# Substitutions in a minibinder against a winged helix-turn-helix regulator

The target is a winged helix-turn-helix transcriptional regulator from Pseudomonadota.

Target sequence: MIASLPPLACTGARLRRLTRRVTVFYEQYLRTVGLRLTQYSLLAHLELEPQPLQRLAEKLEMDRTTLTRGIKPLVAAGWIVQTPGADARQRLLALSPEGVELRARAREVWARAQLELEAVMDRDFVAELNLNLDAALLRLKPALPEDN

Starting binder: MSEAAEEIMEEADRVVESGDLSNEALFALLRKVYKIFEKHTGMSYDEIVEDPMASRIIVAAMSIIRKHKEAQQ

A model of the two together, with the target as the first chain:
């Protein structure tokens, strides 16, 4: 008999629990390149050309305050370059050359982690899960970044 | 993909031989790298970022640059 989840868990609770477990799984691999999963996600969505911080927040469906805190250590490490835009309140973000290299190293590590996740959860199960997650995302409106 | 890798490694070698390892030169190199991938594979920027083989090639090229920078210090 396969153990069941608590009967009162709502969809959101399931997603939070799954996110925690998946994060732990990926981070055991990403740690070898010194990144947390959220940091890899930030690097993966950055471009060589400077882009407004707000655009990155929209891409990631993150509020601006959370994003600003998340990029701080990456800027300090020299992986992200932050410059002022035409308006002094505007911040532009781009990868540095070191950031591009780190992202590429992290992508290789992530690909290995993904293969191991598929081995643990079954490849066909993961493919079906991803289809259901994509379908759910298409049915829900994108979250607007919180602006505080 | 092998044609893209060969051309990219040649560009990295040219940067090393030029002696100009400024951020401006490295950004110029990286712009060329993504254009070279696009030329040979038809992939968009986002597809290149997600491609494990493209990532290996980028790491190889930047490793040459990094090793040369370390030798200059």
């Amino acid at each position: 008999m396969i153990a069941s989840l608590p009967p009162l868990a709502c969809t959101g609770a399931r997603l939070r629990r799954l996110t925690r477990r998946v994060t732990v799984f990926y981070e055991q691999y990403l740690r070898t390149v010194g990144l947390r999963l959220t940091q890899y996600s930030l690097l993966a969505h950055l471009e060589l050309e400077p882009q407004p911080l707000q655009r990155l927040a929209e891409k990631l469906e993150m509020d601006r305050t959370t994003l600003t805190r998340g990029i701080k250590p990456l800027v300090a490490a020299g992986w992200i370059v932050q410059t002022p835009g035409a308006d002094a309140r505007q911040r532009l973000l781009a990868l540095s050359p070191e950031g591009v290299e780190l992202r590429a190293r992290a992508r290789e590590v992530w690909a290995r982690a993904q293969l191991e996740l598929e081995a643990v959860m079954d490849r066909d199960f993961v493919a079906e899960l991803n289809l259901n997650l994509d379908a759910a995302l298409l049915r829900l409106k994108p979250a607007l970044p919180e602006d505080n | 993909m092998s044609e893209a890798a060969e051309e990219i490694m040649e560009e990295a070698d040219r940067v090393v031989e030029s002696g100009d390892l400024s951020n401006e030169a490295l950004f110029a190199l990286l712009r060329k790298v993504y254009k070279i991938f696009e030329k040979h594979t038809g992939m968009s920027y986002d597809e290149i970022v997600e491609d494990p083989m493209a990532s290996r090639i980028i790491v190889a090229a930047m490793s040459i640059i990094r090793k040369h920078k370390e030798a200059q210090q």

All structures and binding effects were predicted by evaluating computer-built interfaces, not measured.

## Design 1: p.Phe27Val + p.Val59Thr

The starting binder was the first parent, meaning the best design so far. Its Phe27, in helix 2, rested on the target's Ser96 and Pro97, while Val59, in helix 4, met the target's Ala104 and Arg105.

The pair was predicted to weaken binding greatly, and no reliable complex emerged. Losing the aromatic ring or adding a hydroxyl beside the target's Ala104 could each have been responsible.

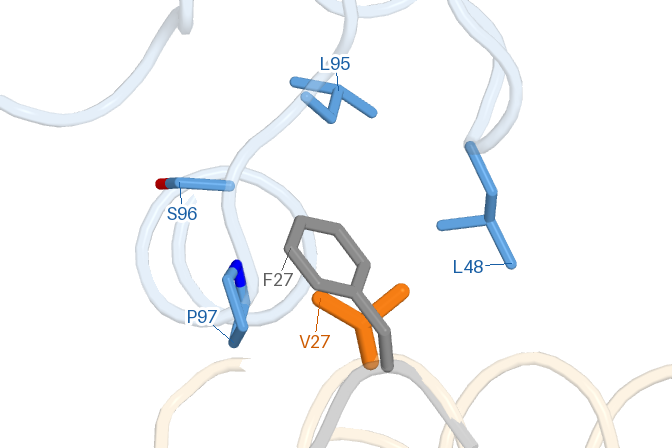
Binder p.Phe27Val on the parent's pose near target Leu48, Ser96 and Pro97, with the old side chain gray, the new one orange and target residues blue. Dashes in these pictures mark polar contacts in a single prediction; the text counts only contacts that most of the models share.

## Design 2: p.Val49Ile + p.Glu50Pro

In binder helix 3, Val49 lay against the target's Arg103. Glu50 held the target's Arg107 through a backbone hydrogen bond and a salt bridge.

Predicted binding weakened sharply, and the binder's placement became uncertain. Proline removes the charge and may have distorted the helix, although the larger isoleucine could also have contributed.

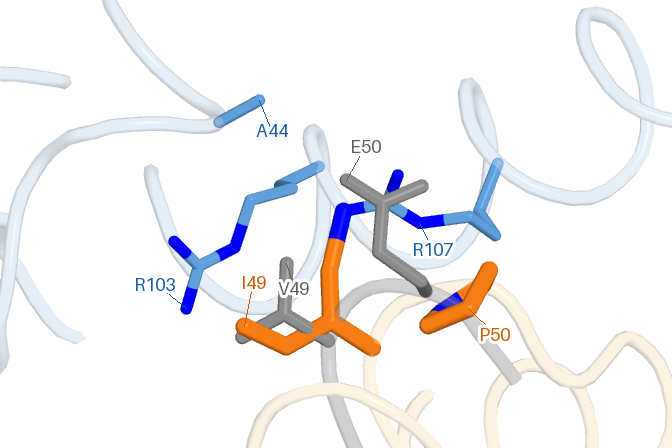
Binder p.Val49Ile + p.Glu50Pro near target Ala44, Arg103 and Arg107.

## Design 3: p.Asp51Ser

Asp51, in a binder loop, only grazed the target's Arg107.

Serine was predicted to strengthen binding, and this design became the parent. Ser51 remained just as peripheral, while the binder's distant Asn23 gained contact with the target's Pro97. The local contacts did not explain the gain.

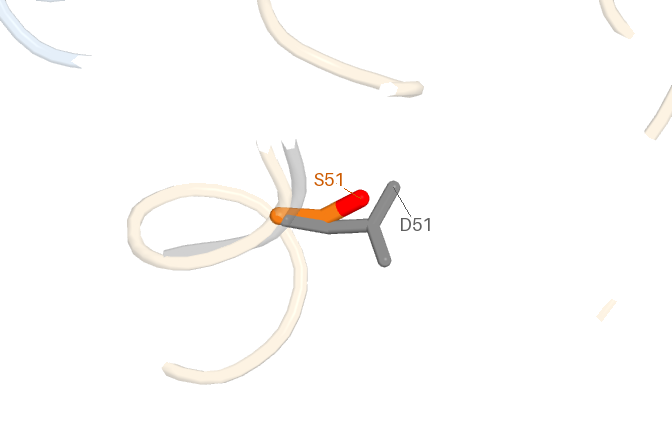
Binder p.Asp51Ser, with no target residue close enough to draw.

## Design 4: p.Leu30Tyr + p.Glu50Ala

The binder's Leu30, in helix 2, sat against the target's Leu48, Pro97 and Val100, and Glu50 paired with the target's Arg107.

Together, the substitutions were predicted to weaken binding. The binder shifted: Tyr30 kept the target's Leu48 and reached its Ala94 and Leu95 backbone, while Ala50 had no lasting contact. The binder's Asn23 and Glu24 found the target's Val81 to Thr83, but Phe27 left the target's Leu48 and Pro97. The new contacts apparently did not repay the lost packing and charge pairing.

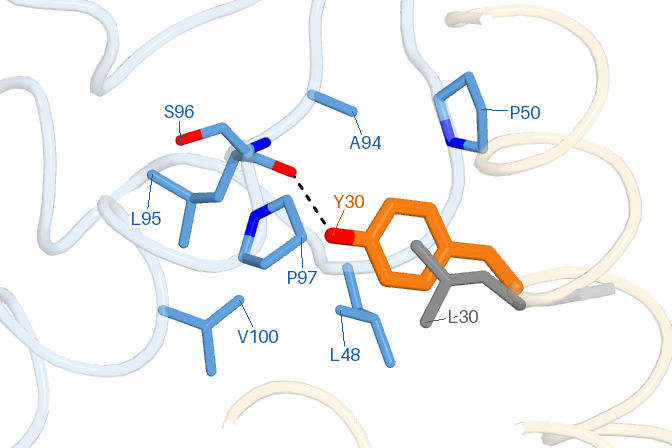
Binder p.Leu30Tyr near target Leu48, Ala94, Leu95 and Pro97, with the parent overlaid on the new pose.

## Design 5: p.Val59Asn + p.Arg66Lys

On binder helix 4, Val59 touched the target's Ala104 and Arg105. Arg66 formed a salt bridge with the target's Glu101, close to the like-charged Arg105.

A severe weakening of binding was predicted, with no dependable pose. Lysine preserves the charge, making polar asparagine a plausible culprit, but the two effects were not separated.

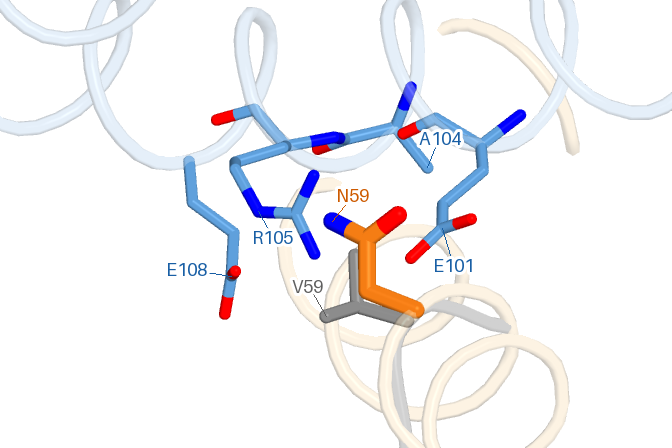
Binder p.Val59Asn on the parent's pose near target Glu101, Ala104 and Arg105.

## Design 6: p.Ile58Leu

Ile58, in binder helix 4, leaned on the target's Ala104.

Predicted binding was essentially unchanged, and the parent was kept. Leu58 touched the target's Val100 instead, so one hydrophobic contact seemed to replace another.

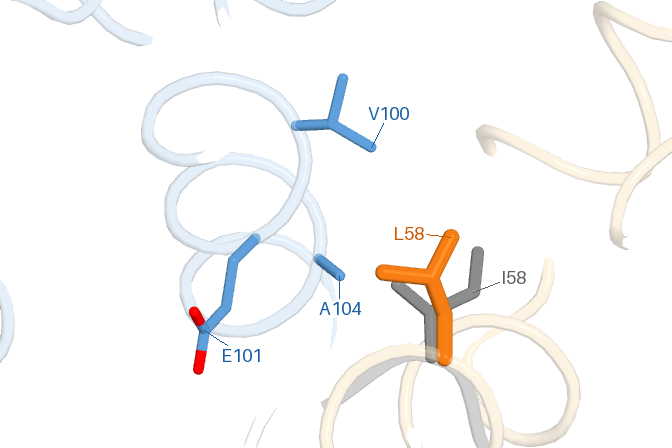
Binder p.Ile58Leu near target Val100 and Ala104.

## Design 7: p.Tyr45His + p.Ser55Glu

The binder's Tyr45, in helix 3, lay on the target's Glu47 and hydrogen-bonded to its Arg103 and Leu46 backbone. Ser55, in helix 4, nestled against the target's Ala104 and Arg107.

This combination was predicted to weaken binding drastically and gave no trustworthy arrangement. Histidine may have been too short for tyrosine's hydrogen bonds, or glutamate too large for serine's space.

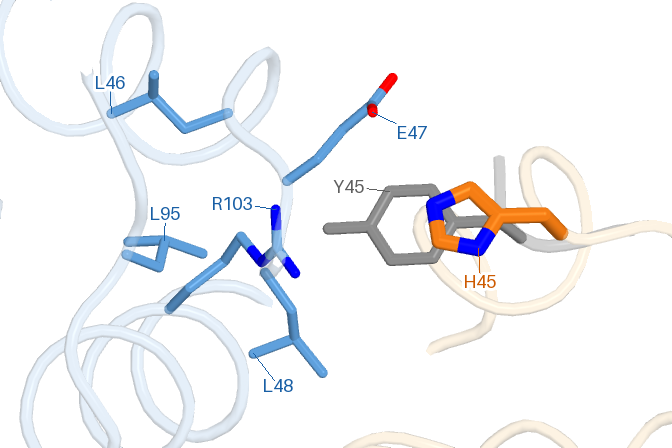
Binder p.Tyr45His on the parent's pose near target Leu46, Glu47 and Arg103.

## Design 8: p.Ser55Thr

This substitution added a methyl group to the binder's Ser55, where it met the target's Ala104 and Arg107.

That alone was predicted to weaken binding greatly, leaving the pose unresolved. The helices probably approached too closely to admit a branched side chain, and threonine's lower helix propensity may have added to the cost.

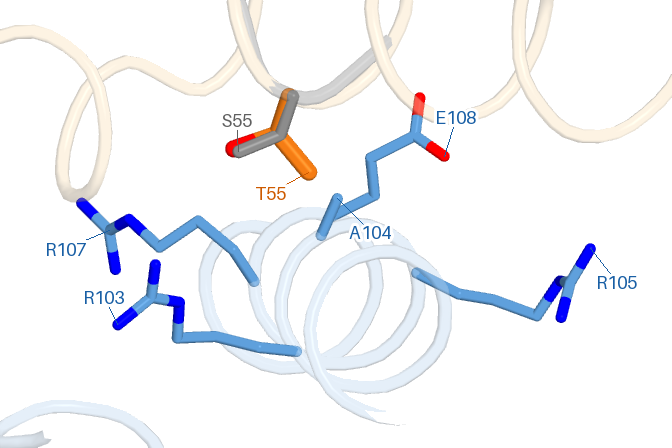
Binder p.Ser55Thr on the parent's pose near target Ala104 and Arg107.

## Design 9: p.Phe27Glu

In the current parent, Phe27 covered the target's Leu48, Ser96 and Pro97.

With glutamate, predicted binding fell steeply and no convincing complex formed. This largely nonpolar patch likely needed a broad ring and offered little to stabilize a charge.

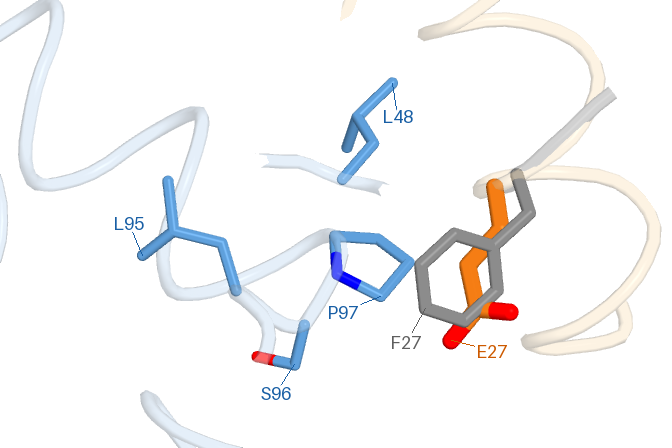
Binder p.Phe27Glu on the parent's pose near target Leu48, Ser96 and Pro97.

## Design 10: p.Arg31Leu + p.Val59Glu

Arg31, in binder helix 2, made a salt bridge with the target's Glu49, and Val59 contacted the target's Ala104 and Arg105.

The design was predicted to bind far more weakly and could not be placed with confidence. Leucine could not keep the salt bridge, and the new glutamate may have been repelled by the target's Glu101 and Glu108.

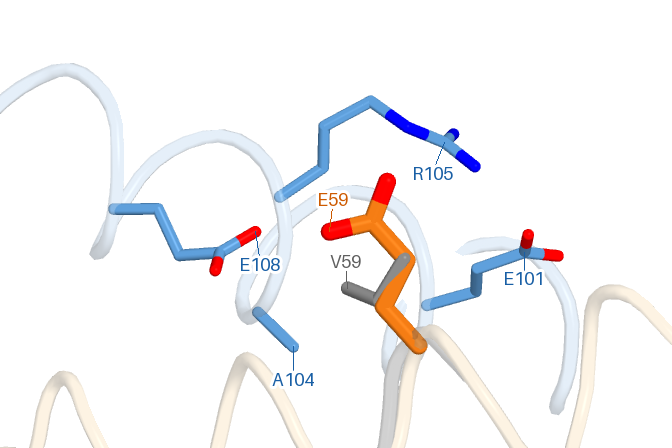
Binder p.Val59Glu on the parent's pose near target Glu101, Ala104, Arg105 and Glu108.

## Design 11: p.Phe27Tyr + p.Val59Ala

The binder's Phe27 lay across the target's Leu48, Ser96 and Pro97, with Val59 against the target's Ala104 and Arg105.

These substitutions were predicted to strengthen binding, and both were carried forward. Tyr27 stayed on the target's Leu48 and Pro97 and added a hydrogen bond to its Leu95 backbone. Ala59 only brushed the target. The binder's Met62 gained contact with the target's Pro97, while Asn23 lost it. The added hydrogen bond, reduced crowding at position 59, or both may have helped.

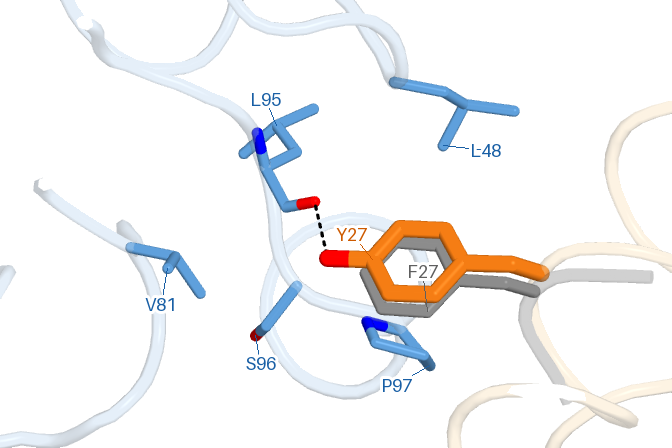
Binder p.Phe27Tyr near target Leu48, Leu95 and Pro97.

## Design 12: p.Asn23Gln

Asn23, in binder helix 2, now scarcely reached the target's Pro97 and Glu98.

Glutamine strengthened predicted binding, giving a new parent. Gln23 rested on the target's Pro97 and hydrogen-bonded to its Glu98, presumably because the extra methylene brought the amide within reach.

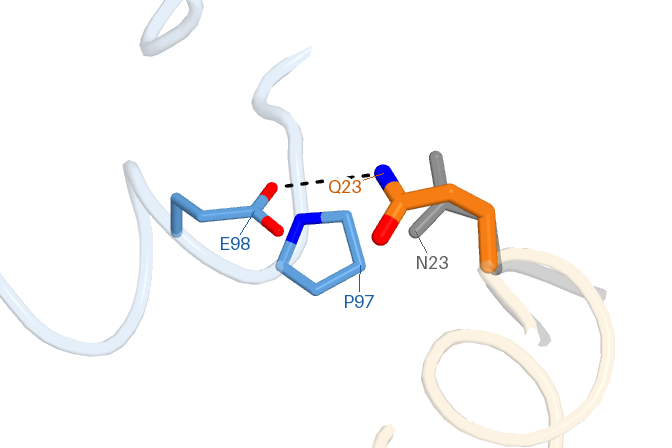
Binder p.Asn23Gln near target Pro97 and Glu98.

## Design 13: p.Tyr45Trp + p.Ser55Asn

The binder's Tyr45 engaged the target's Leu46, Glu47 and Arg103, and Ser55 fitted against the target's Ala104 and Arg107.

Enlarging both was predicted to weaken binding severely, and no clear binding mode remained. Tryptophan lacks tyrosine's hydroxyl, while asparagine may have crowded position 55, as threonine seemed to do.

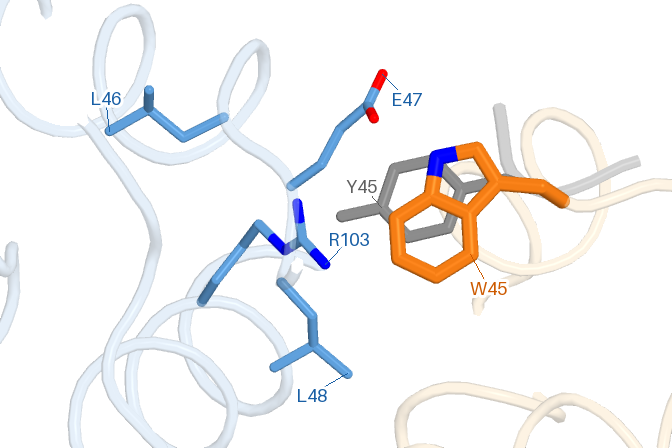
Binder p.Tyr45Trp near target Leu46, Glu47 and Arg103.

## Design 14: p.Leu29Phe + p.Pro52Leu

Leu29, in binder helix 2, had no persistent target contact. Pro52, in helix 4, touched the target's Ala111.

Stronger binding was predicted, and both substitutions entered the parent. Leu52 spread across the target's Arg107, Glu108 and Ala111, and the binder's Tyr45 gained packing against the target's Leu46. Phe29 stayed out of the interface. Leucine's wider coverage was the likelier cause, though an indirect effect of phenylalanine remained possible.

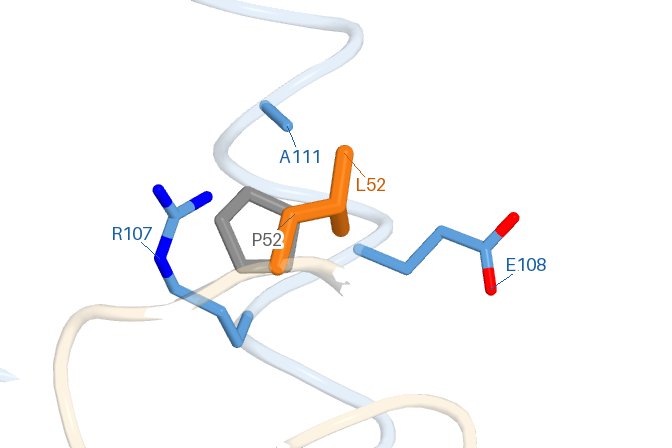
Binder p.Pro52Leu near target Arg107, Glu108 and Ala111.

## Design 15: p.Leu52Pro + p.Ser55Ala

The binder's Leu52 spanned the target's Arg107, Glu108 and Ala111, next to Ser55 on the target's Ala104 and Arg107.

This pair was predicted to weaken binding. Pro52 no longer reached the target's Glu108, and Tyr45 lost its packing on the target's Leu46, whereas Ala55 kept serine's contacts. That pattern suggested a benefit from leucine, although losing the serine hydroxyl could also have mattered.

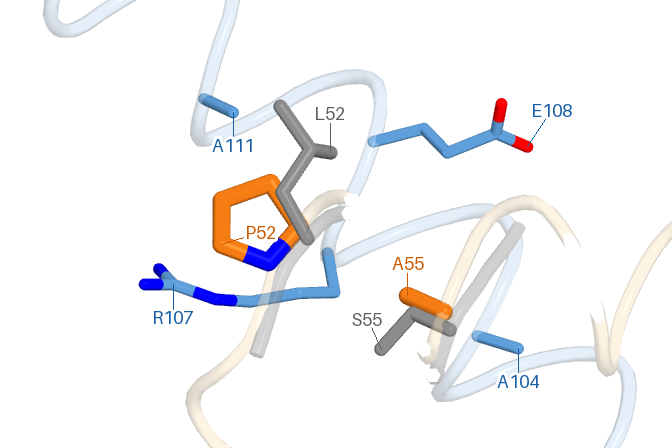
Binder p.Leu52Pro + p.Ser55Ala near target Ala104, Arg107, Glu108 and Ala111.

## Design 16: p.Gln23Glu

The binder's Gln23 touched the target's Pro97 and hydrogen-bonded to its Glu98.

Despite its similar shape, glutamate was predicted to weaken binding greatly. Glu23 still met the target's Pro97, but now placed a negative charge beside its Glu98. The binder's Tyr45, Val49 and Leu52 also lost some packing. Repulsion in place of a hydrogen bond probably unsettled the wider interface.

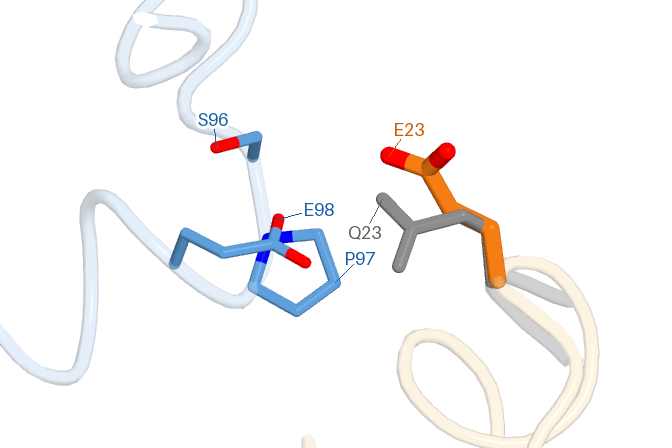
Binder p.Gln23Glu near target Pro97 and Glu98.

## Design 17: p.Glu50Met + p.Arg66His

The binder's Glu50 made a backbone hydrogen bond with the target's Arg107. Arg66 lay along the target's Glu101 and formed a salt bridge with it.

Much weaker binding was predicted, without a credible pose. Short, mostly neutral histidine was unlikely to preserve the salt bridge, and methionine removed a favorable charge near the target's Arg107. Either could have been costly.

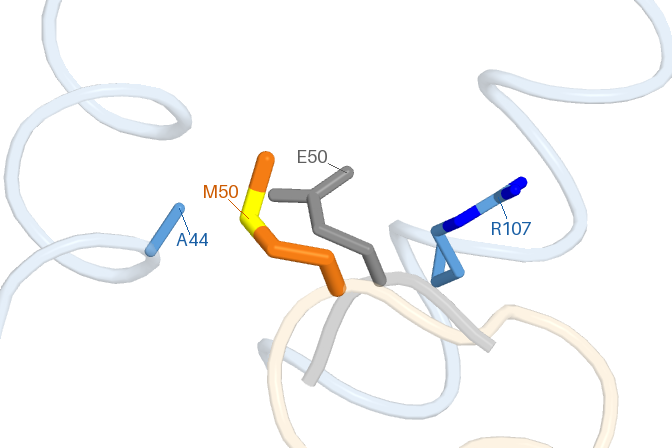
Binder p.Glu50Met on the parent's pose near target Ala44 and Arg107.

## The best design

Design 14 was the overall best, with a confidently modelled interface and much stronger predicted binding than the starting binder. It carried p.Asn23Gln + p.Phe27Tyr + p.Leu29Phe + p.Asp51Ser + p.Pro52Leu + p.Val59Ala.

Final binder: MSEAAEEIMEEADRVVESGDLSQEALYAFLRKVYKIFEKHTGMSYDEIVESLMASRIIAAAMSIIRKHKEAQQ

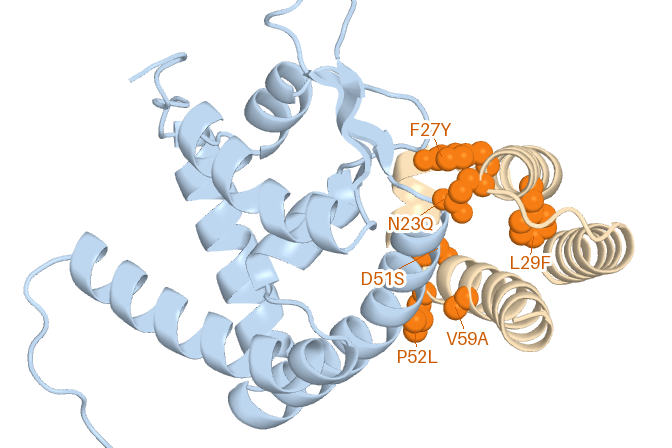
The final complex, with the target pale blue, the binder pale orange and side chains that differ from the start as orange spheres.

## What the target wants

The predictions favored nonpolar coverage of the target's Leu48, Pro97 and Val100, supplied by the binder's Leu26, Tyr27, Leu30, Tyr34 and Met62. Binder position 27 suited an aromatic ring, with tyrosine also reaching the target's backbone. Position 23 suited a long, neutral amide facing the target's Glu98.

Against the target's helix around Ala104, the favored binder had small residues, Ser55 and Ala59, with Leu52 extending toward the target's Ala111. Position 58 accepted isoleucine or leucine.

The best design also kept Tyr34 and Tyr45 hydrogen-bonded to the target's Arg103, Glu50 beside the target's Arg107, and Arg31, Arg56 and Arg66 paired with the target's Glu49, Glu108 and Glu101, respectively. None of these was substituted alone, so their individual importance remained uncertain.

The predictions argued most clearly against glutamate at binder positions 23 and 27 and even slight extra bulk at 55. Polar residues at 59 also fared poorly, though always alongside another substitution.